# Antibody variants against a DUF5348 domain-containing protein

Target, a DUF5348 domain-containing protein: MKIKFKSEYHMNEFAGINLGWSSHNKDLTLRYGMNPFEVEVDVTGWWWDTVDGDFTIHKAGEGIYFEIVVAS

Starting antibody Fv, numbered sequentially along each chain: VH: EVQLVESGAEVKKPGSSVKVSCKASGYTFTIRFIHWVRQAPGQGLEWMGGINLKSGNSYYAQKFQGRVTITADESTSTAYMELSSLRSEDTAVYYCARGNRKEFSILDVWGQGTTVTVSS VL: QSALTQPASVSGSLGQSVTISCTGTSSDIGGLIGVSWYQQHPGKAPNLMIYENIRFSGVSNRFSGSKSGNTASLTISGLQAEDEADYYCSSLAGFYQQVFGGGTKLTVL

This is the structural model for those sequences.
């Protein structure tokens, strides 16, 4: 599945979500920017995992910052 | 289905070592951490350490530094925890649990536990 | 003292509400960070219930998590017999470090 940030505003909001001492969300935005990238939907339904294996997105809490890129 | 399946129960003598395995399935093994948590009889949960499977870096609770080694084999999707210089107080159930790269304290899938008994 | 403090036991009657507290004990940490709650029935592995205030899939809305200052709380409303279990909080304890609370036995009367 390919996703991208809905807008630069959503990307900046996501980058500001800091859990513990991690820079995870900021690093994700630096990696992909506004470009589409691939995720796998974890079978638990809780997580989107980037195919490159570097990042995890919390679907319920953070999915609102992204849109699904529809291929036709 | 995401599953963590641990190796069977072990009975060990003081001074020996134990190595518990944790075979993962149902997800891409290298994108998640594996953590080890133990529970002595009638006691609470105790975090021992974890491994970042992408980097291969291991992290240990201070109490276990120098006695515990956490490793993985990507080709078999299996993590290992080895505890050396066993004592009777190391008698416990040893769990593996799946973490993630976003939040270190989230352990979303657990193994069934491995009972290790240390007795003379 | 960087342990998380939980009450050893809490009890409530069927249909009532109970709250289980989890308090950080280190003055140098500056509050709870990354709090998760786990339920453990006898003889079973722990089960992740809540991260911060977010319930995981399949967790009843009778369970809610909150945090104020250095204390996190798990509230269980409409108590049912199957809620009788041990409950653990966890928190980050530094870079690539975490700690569990001592656990709370919930008894349903």
């Amino acid at each position: 599945m390919k996703i991208k940030f809905k807008s630069e505003y959503h990307m900046n909001e996501f980058a500001g979500i800091n859990l513990g001492w991690s820079s995870h969300n900021k690093d994700l935005t630096l990696r992909y920017g506004m470009n589409p990238f691939e995720v796998e939907v974890d079978v638990t339904g809780w997580w989107w995992d980037t195919v490159d294996g570097d990042f995890t997105i919390h679907k319920a809490g953070e999915g609102i910052y992204f849109e699904i890129v529809v291929a036709s | 289905e995401v599953q963590l399946v641990e190796s069977g129960a072990e009975v060990k003598k003081p001074g020996s070592s134990v190595k518990v395995s944790c075979k993962a399935s149902g997800y891409t093994f290298t994108i998640r951490f594996i953590h080890w948590v133990r529970q002595a009889p009638g006691q609470g949960l105790e975090w021992m350490g974890g491994i970042n499977l992408k980097s291969g870096n291991s992290y240990y609770a201070q109490k276990f530094q120098g006695r515990v080694t956490i490793t993985a084999d990507e080709s078999t999707s299996t993590a290992y925890m080895e505890l050396s210089s066993l004592r009777s107080e190391d008698t416990a159930v040893y769990y593996c649990a799946r973490g993630n790269r976003k939040e270190f304290s989230i352990l979303d899938v657990w193994g069934q536990g491995t009972t290790v008994t240390v007795s003379s | 003292q960087s342990a998380l403090t939980q009450p050893a036991s809490v009890s409530g009657s069927l249909g009532q509400s109970v709250t289980i507290s989890c308090t950080g004990t280190s003055s140098d940490i500056g509050g709870l960070i990354g709090v998760s709650w786990y339920q453990q029935h006898p003889g079973k592995a722990p089960n992740l219930m809540i991260y911060e205030n977010i319930r995981f899939s399949g967790v009843s809305n009778r369970f809610s998590g909150s945090k104020s200052g250095n204390t996190a709380s798990l509230t269980i409303s409409g108590l049912q017999a199957e809620d009788e279990a041990d409950y653990y909080c966890s928190s980050l304890a530094g870079f690539y470090q975490q700690v569990f609370g001592g656990g709370t036995k919930l008894t349903v009367l």

All structures and binding changes described here are predicted, not measured.

## Round 1: VH p.Arg98Asn + VL p.Ser57Tyr

With these swaps in place, the binder is predicted to bind worse than the start, which remains the working design. Beforehand, VH Arg98 forms a salt bridge with target Asp42, and VL Ser57 rests against target Trp46. Neutral asparagine cannot keep that bridge, a plausible cost, but the variant has no reliable model.

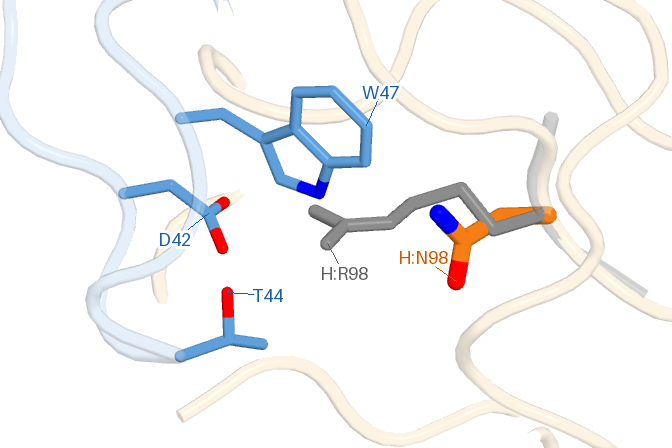
VH p.Arg98Asn, overlaid on the earlier pose near target Asp42, with the old side chain gray, the new orange and target residues blue. These views use one predicted model apiece and draw its polar contacts as dashes; some don't hold up in repeat predictions, and the text doesn't count them.

## Round 2: VH p.Lys54Asn

This swap leaves predicted affinity about the same and is not kept. VH Lys54 pairs with target Asp54 and hydrogen-bonds to the backbone of target Asp52. Asparagine instead hydrogen-bonds to target Asp54, apparently an adequate substitute.

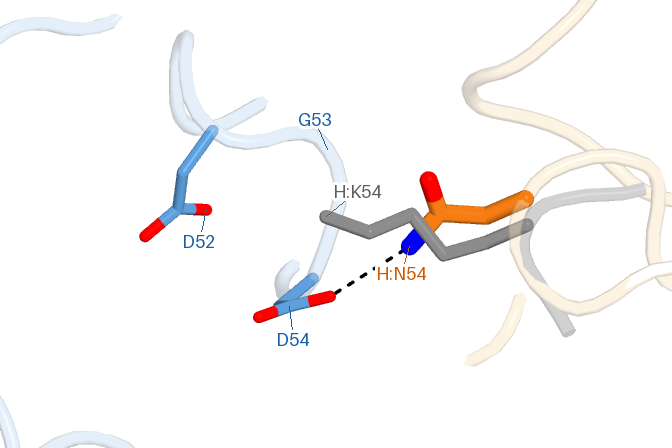
VH p.Lys54Asn beside target Asp52, Gly53 and Asp54.

## Round 3: VH p.Ile31Ser + VH p.Arg101Ser + VH p.Asp108Leu + VL p.Gly94Leu

After these swaps, the binder is expected to lose affinity, so the working design stands. Originally, VH Ile31 and Arg101 lie against target Gly53 and nearby aspartates, VH Asp108 hydrogen-bonds to target Trp47, and VL Gly94 grazes target Trp21. Small serines may sacrifice packing, but without a dependable structure the cause stays open.

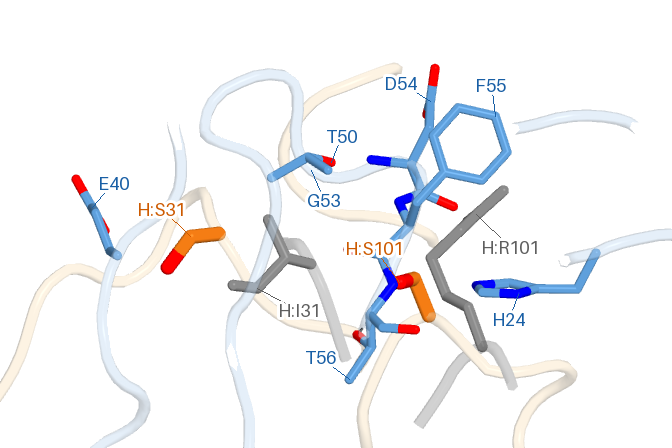
VH p.Arg101Ser + VH p.Ile31Ser near target Gly53 and Asp54.

## Round 4: VH p.Asn100Tyr + VH p.Asp108Asn

With this pair, predicted binding weakens, and neither swap stays. VH Asn100 sits against target Thr56, while VH Asp108 lies near the like-charged target Asp42. Asparagine should ease that repulsion, but bulky tyrosine may fit poorly. The variant cannot be placed confidently enough to tell.

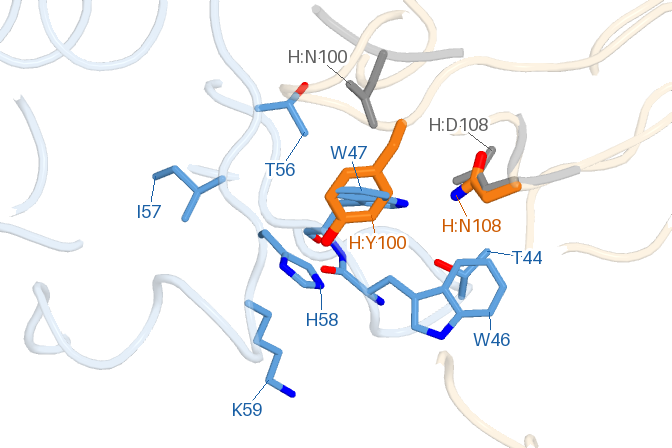
VH p.Asn100Tyr + VH p.Asp108Asn, overlaid on the earlier pose near target Trp47 and Thr56.

## Round 5: VH p.Ile31His

Here the swap enhances predicted binding and enters the working design. In CDR-H1, the first heavy-chain binding loop, VH Ile31 contacts target Asp49 and Gly53. Histidine keeps these and reaches target Val51; its polar ring probably suits the acidic surroundings better.

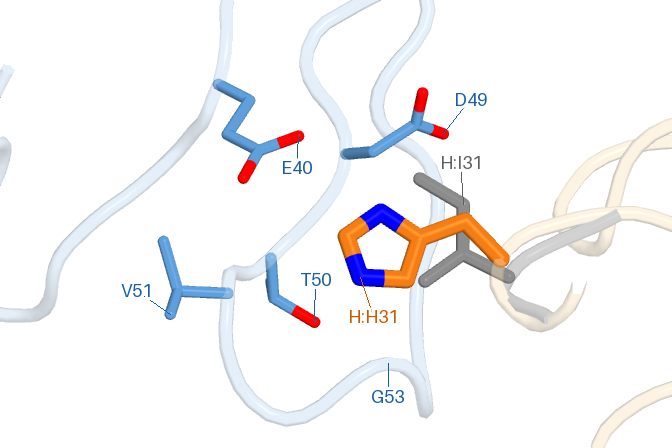
VH p.Ile31His beside target Asp49, Val51 and Gly53.

## Round 6: VH p.Arg32Lys + VL p.Ile54Tyr

When you put these swaps into the binder, predicted affinity rises, and both carry forward. VH Lys32 retains arginine's salt bridge to target Asp49 but gives up target Asp42 and Trp47. VL Tyr54 keeps isoleucine's contact with target His58 and extends to target Ala60 and Gly61. That broader packing is the likelier benefit.

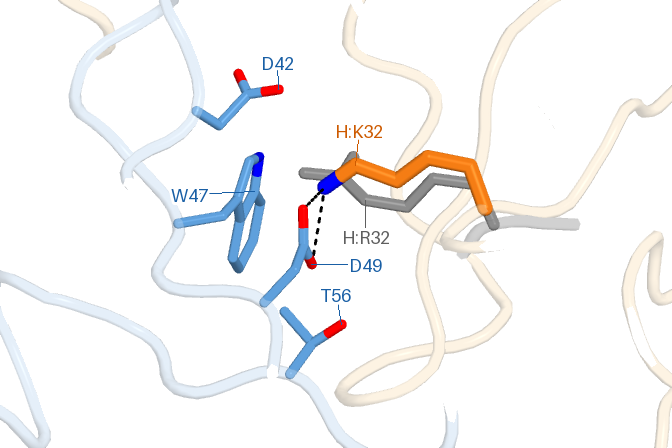
VH p.Arg32Lys beside target Asp42, Trp47 and Asp49.

## Round 7: VH p.Lys32Arg

With arginine restored, the binder is predicted to bind about equally well, so lysine stays. VH Arg32 regains the bridge to target Asp42 and packing against target Trp47, without evident benefit. This parity points to VL Tyr54 as the source of the previous gain.

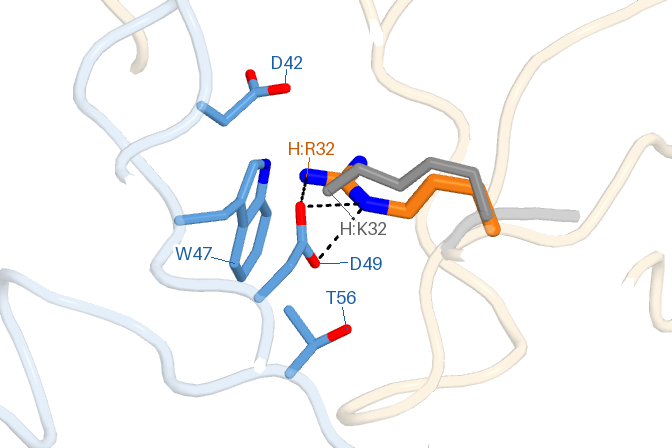
VH p.Lys32Arg beside target Asp42, Trp47 and Asp49.

## Round 8: VH p.Lys32His + VH p.Asn100Gln + VH p.Arg101Leu + VL p.Arg55Pro

This combination severely compromises predicted affinity and is dropped. VH His32 loses the salt bridge to target Asp49, VH Gln100 leaves target Thr56, and VH Leu101 lacks arginine's hydrogen bond to the target Gly53 backbone. VL position 55 only brushes target Trp46 either way. The polar losses plausibly add up.

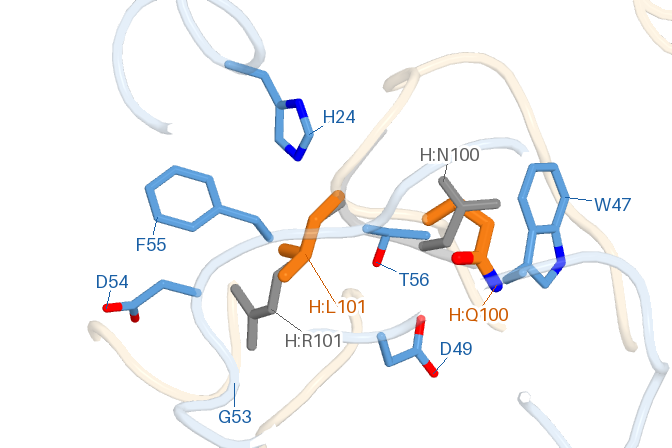
VH p.Arg101Leu + VH p.Asn100Gln near target Trp47, Gly53 and Thr56.

## Round 9: VH p.Arg98Ser + VL p.Tyr51Asn + VL p.Tyr54Phe + VL p.Phe56Tyr

After these swaps, a large affinity loss is expected, and none is retained. In the working design, VH Arg98 bridges to target Asp42, while the VL aromatics cover a patch including target Trp46 and His58. Removing the charge and the VL Tyr51 ring could both hurt, though no trustworthy structure confirms this.

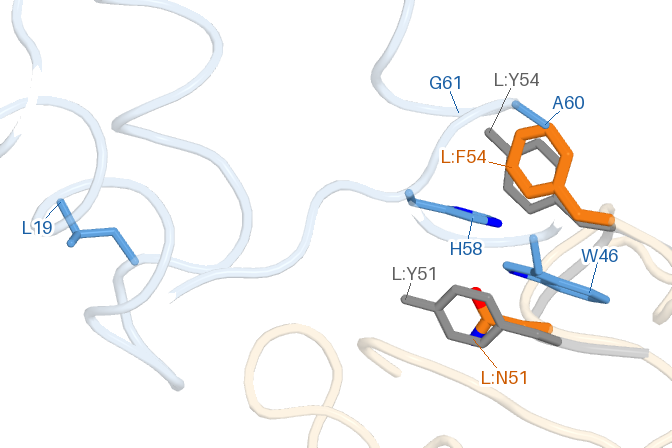
VL p.Tyr54Phe + VL p.Tyr51Asn near target Trp46 and His58.

## Round 10: VH p.Lys32His

With this swap alone, modelled binding weakens, so the working design keeps lysine. Its salt bridge to target Asp49 becomes a hydrogen bond from mostly neutral histidine. Since lysine and arginine perform alike, positive charge seems to be what matters here.

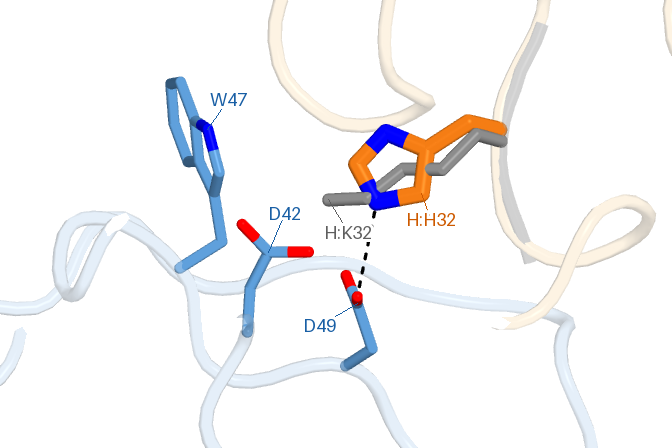
VH p.Lys32His beside target Asp42, Trp47 and Asp49.

## Round 11: VH p.Tyr27Lys + VH p.Lys102Tyr

Here predicted binding is greatly diminished, and the pair is discarded. VH position 27 trades a glancing contact with target Asp42 for packing against target Val43. VH Lys102 lies against target Thr56 and pairs with target Glu62, whereas tyrosine finds no stable contact. That loss probably dominates, even though VH Arg101 picks up the glutamate.

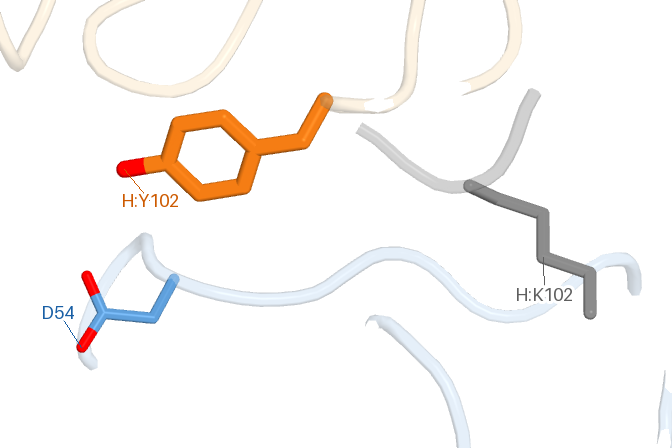
VH p.Lys102Tyr with target Asp54, the old binder overlaid on the new pose.

## Round 12: VH p.His31Lys + VH p.Lys102Leu

When you introduce this pair, computed affinity falls sharply, so neither swap is kept. VH Lys31 gains a salt bridge to target Glu40 but loses histidine's packing and its hydrogen bond to the target Val51 backbone. VH Leu102 disengages from target Thr56 and Glu62, again implicating VH Lys102 without isolating it.

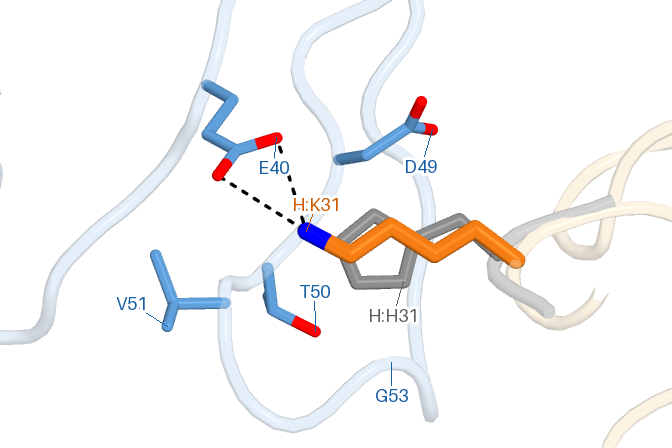
VH p.His31Lys near target Glu40, Asp49 and Val51.

## Round 13: VH p.Tyr27Arg + VH p.Asp108Asn + VL p.Leu92Ile + VL p.Phe95Tyr

With these swaps in place, predicted binding is far worse, and the working design stands. Beforehand, VH Asp108 hydrogen-bonds to target Trp47 and VL Phe95 leans on target Trp21, while the other swapped residues scarcely reach the target. The variant's placement is uncertain, and these contacts do not explain so large a loss.

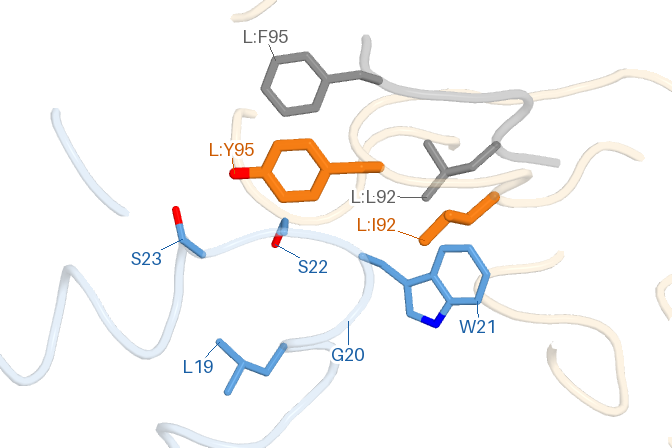
VL p.Phe95Tyr + VL p.Leu92Ile near target Leu19 and Trp21.

## Round 14: VH p.Lys32Arg + VH p.Asn52Arg + VH p.Ser55Tyr + VL p.Ser57Pro

This set boosts predicted affinity and joins the working design. Where the shorter residues make no lasting contact, VH Arg52 forms a salt bridge and VH Tyr55 a hydrogen bond with target Asp54. VL Pro57 settles against target Trp46, which serine only skims. VH Arg32 recovers target Asp42 and Trp47, and the unchanged VH Arg101 now pairs with target Asp27.

Because VH p.Lys32Arg alone makes little difference, the other swaps probably contribute, but their shares cannot be separated.

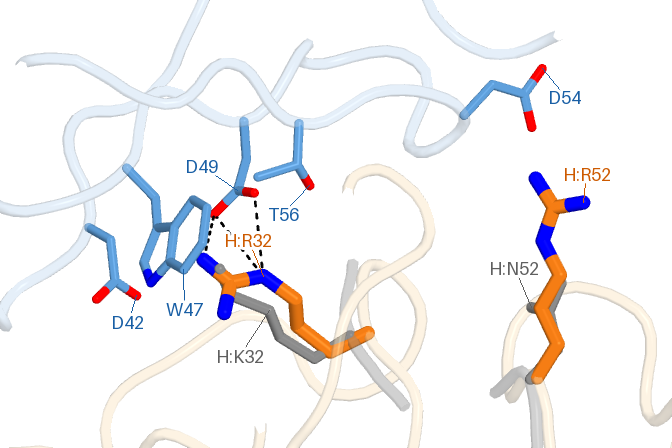
VH p.Lys32Arg + VH p.Asn52Arg near target Asp42, Asp49 and Asp54.

## Round 15: VH p.Arg101Lys

After this swap, the binder is expected to lose affinity, so arginine stays. VH Arg101 bridges to target Asp27, contacts target His24 and hydrogen-bonds to the target Asp54 backbone. Lysine instead pairs with target Asp49 and lies along target Gly53 to Thr56. Charge alone seems insufficient; arginine's reach and branched hydrogen-bonding tip may matter.

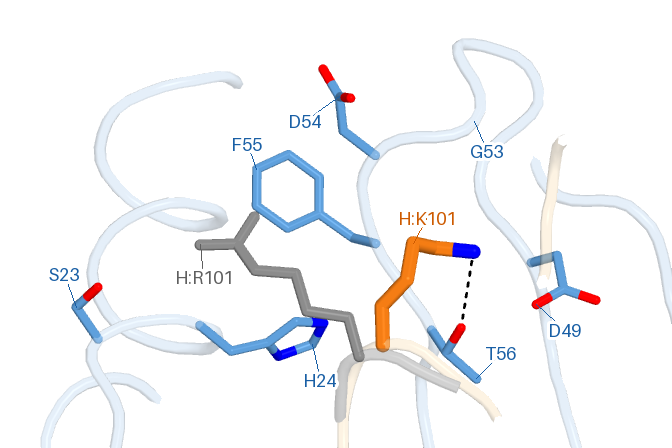
VH p.Arg101Lys near target His24, Asp49 and Asp54.

## What this target wants from a binder

The best design overall comes from round 14 and is predicted to bind far better than the start. It carries VH p.Ile31His + VH p.Asn52Arg + VH p.Ser55Tyr + VL p.Ile54Tyr + VL p.Ser57Pro.

Final sequence: VH: EVQLVESGAEVKKPGSSVKVSCKASGYTFTHRFIHWVRQAPGQGLEWMGGIRLKYGNSYYAQKFQGRVTITADESTSTAYMELSSLRSEDTAVYYCARGNRKEFSILDVWGQGTTVTVSS VL: QSALTQPASVSGSLGQSVTISCTGTSSDIGGLIGVSWYQQHPGKAPNLMIYENYRFPGVSNRFSGSKSGNTASLTISGLQAEDEADYYCSSLAGFYQQVFGGGTKLTVL

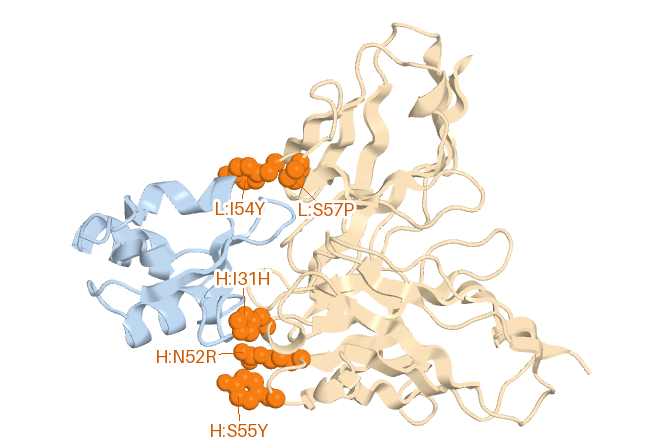
The final complex, target pale blue and binder pale orange, with side chains that differ from the start as orange spheres.

The predictions favor long, positive VH side chains facing the target's acids: arginine or lysine at VH position 32 for target Asp49, VH Arg98 for target Asp42, VH Arg101 for target Asp27, and VH Lys102 for target Glu62. VH Arg52 and Tyr55 converge on target Asp54. Among these positions, only 32 and 101 are tested alone.

They also favor rings that broaden packing: VH His31 against target Val51, and VL Tyr54 across target His58, Ala60 and Gly61. VL Tyr51, Phe56 and Pro57 cover target Trp46, though their individual worth is unresolved.

Avoid stripping those charges or rings, while recognizing that some salt bridges, such as that of VH Lys54, appear replaceable. Treat VH Asp108 cautiously too: despite its acidic neighbor on the target, every combination replacing it is predicted to bind worse. Finally, judge conservative swaps by their site, since the predictions tolerate lysine for arginine at VH position 32 but penalize it at 101.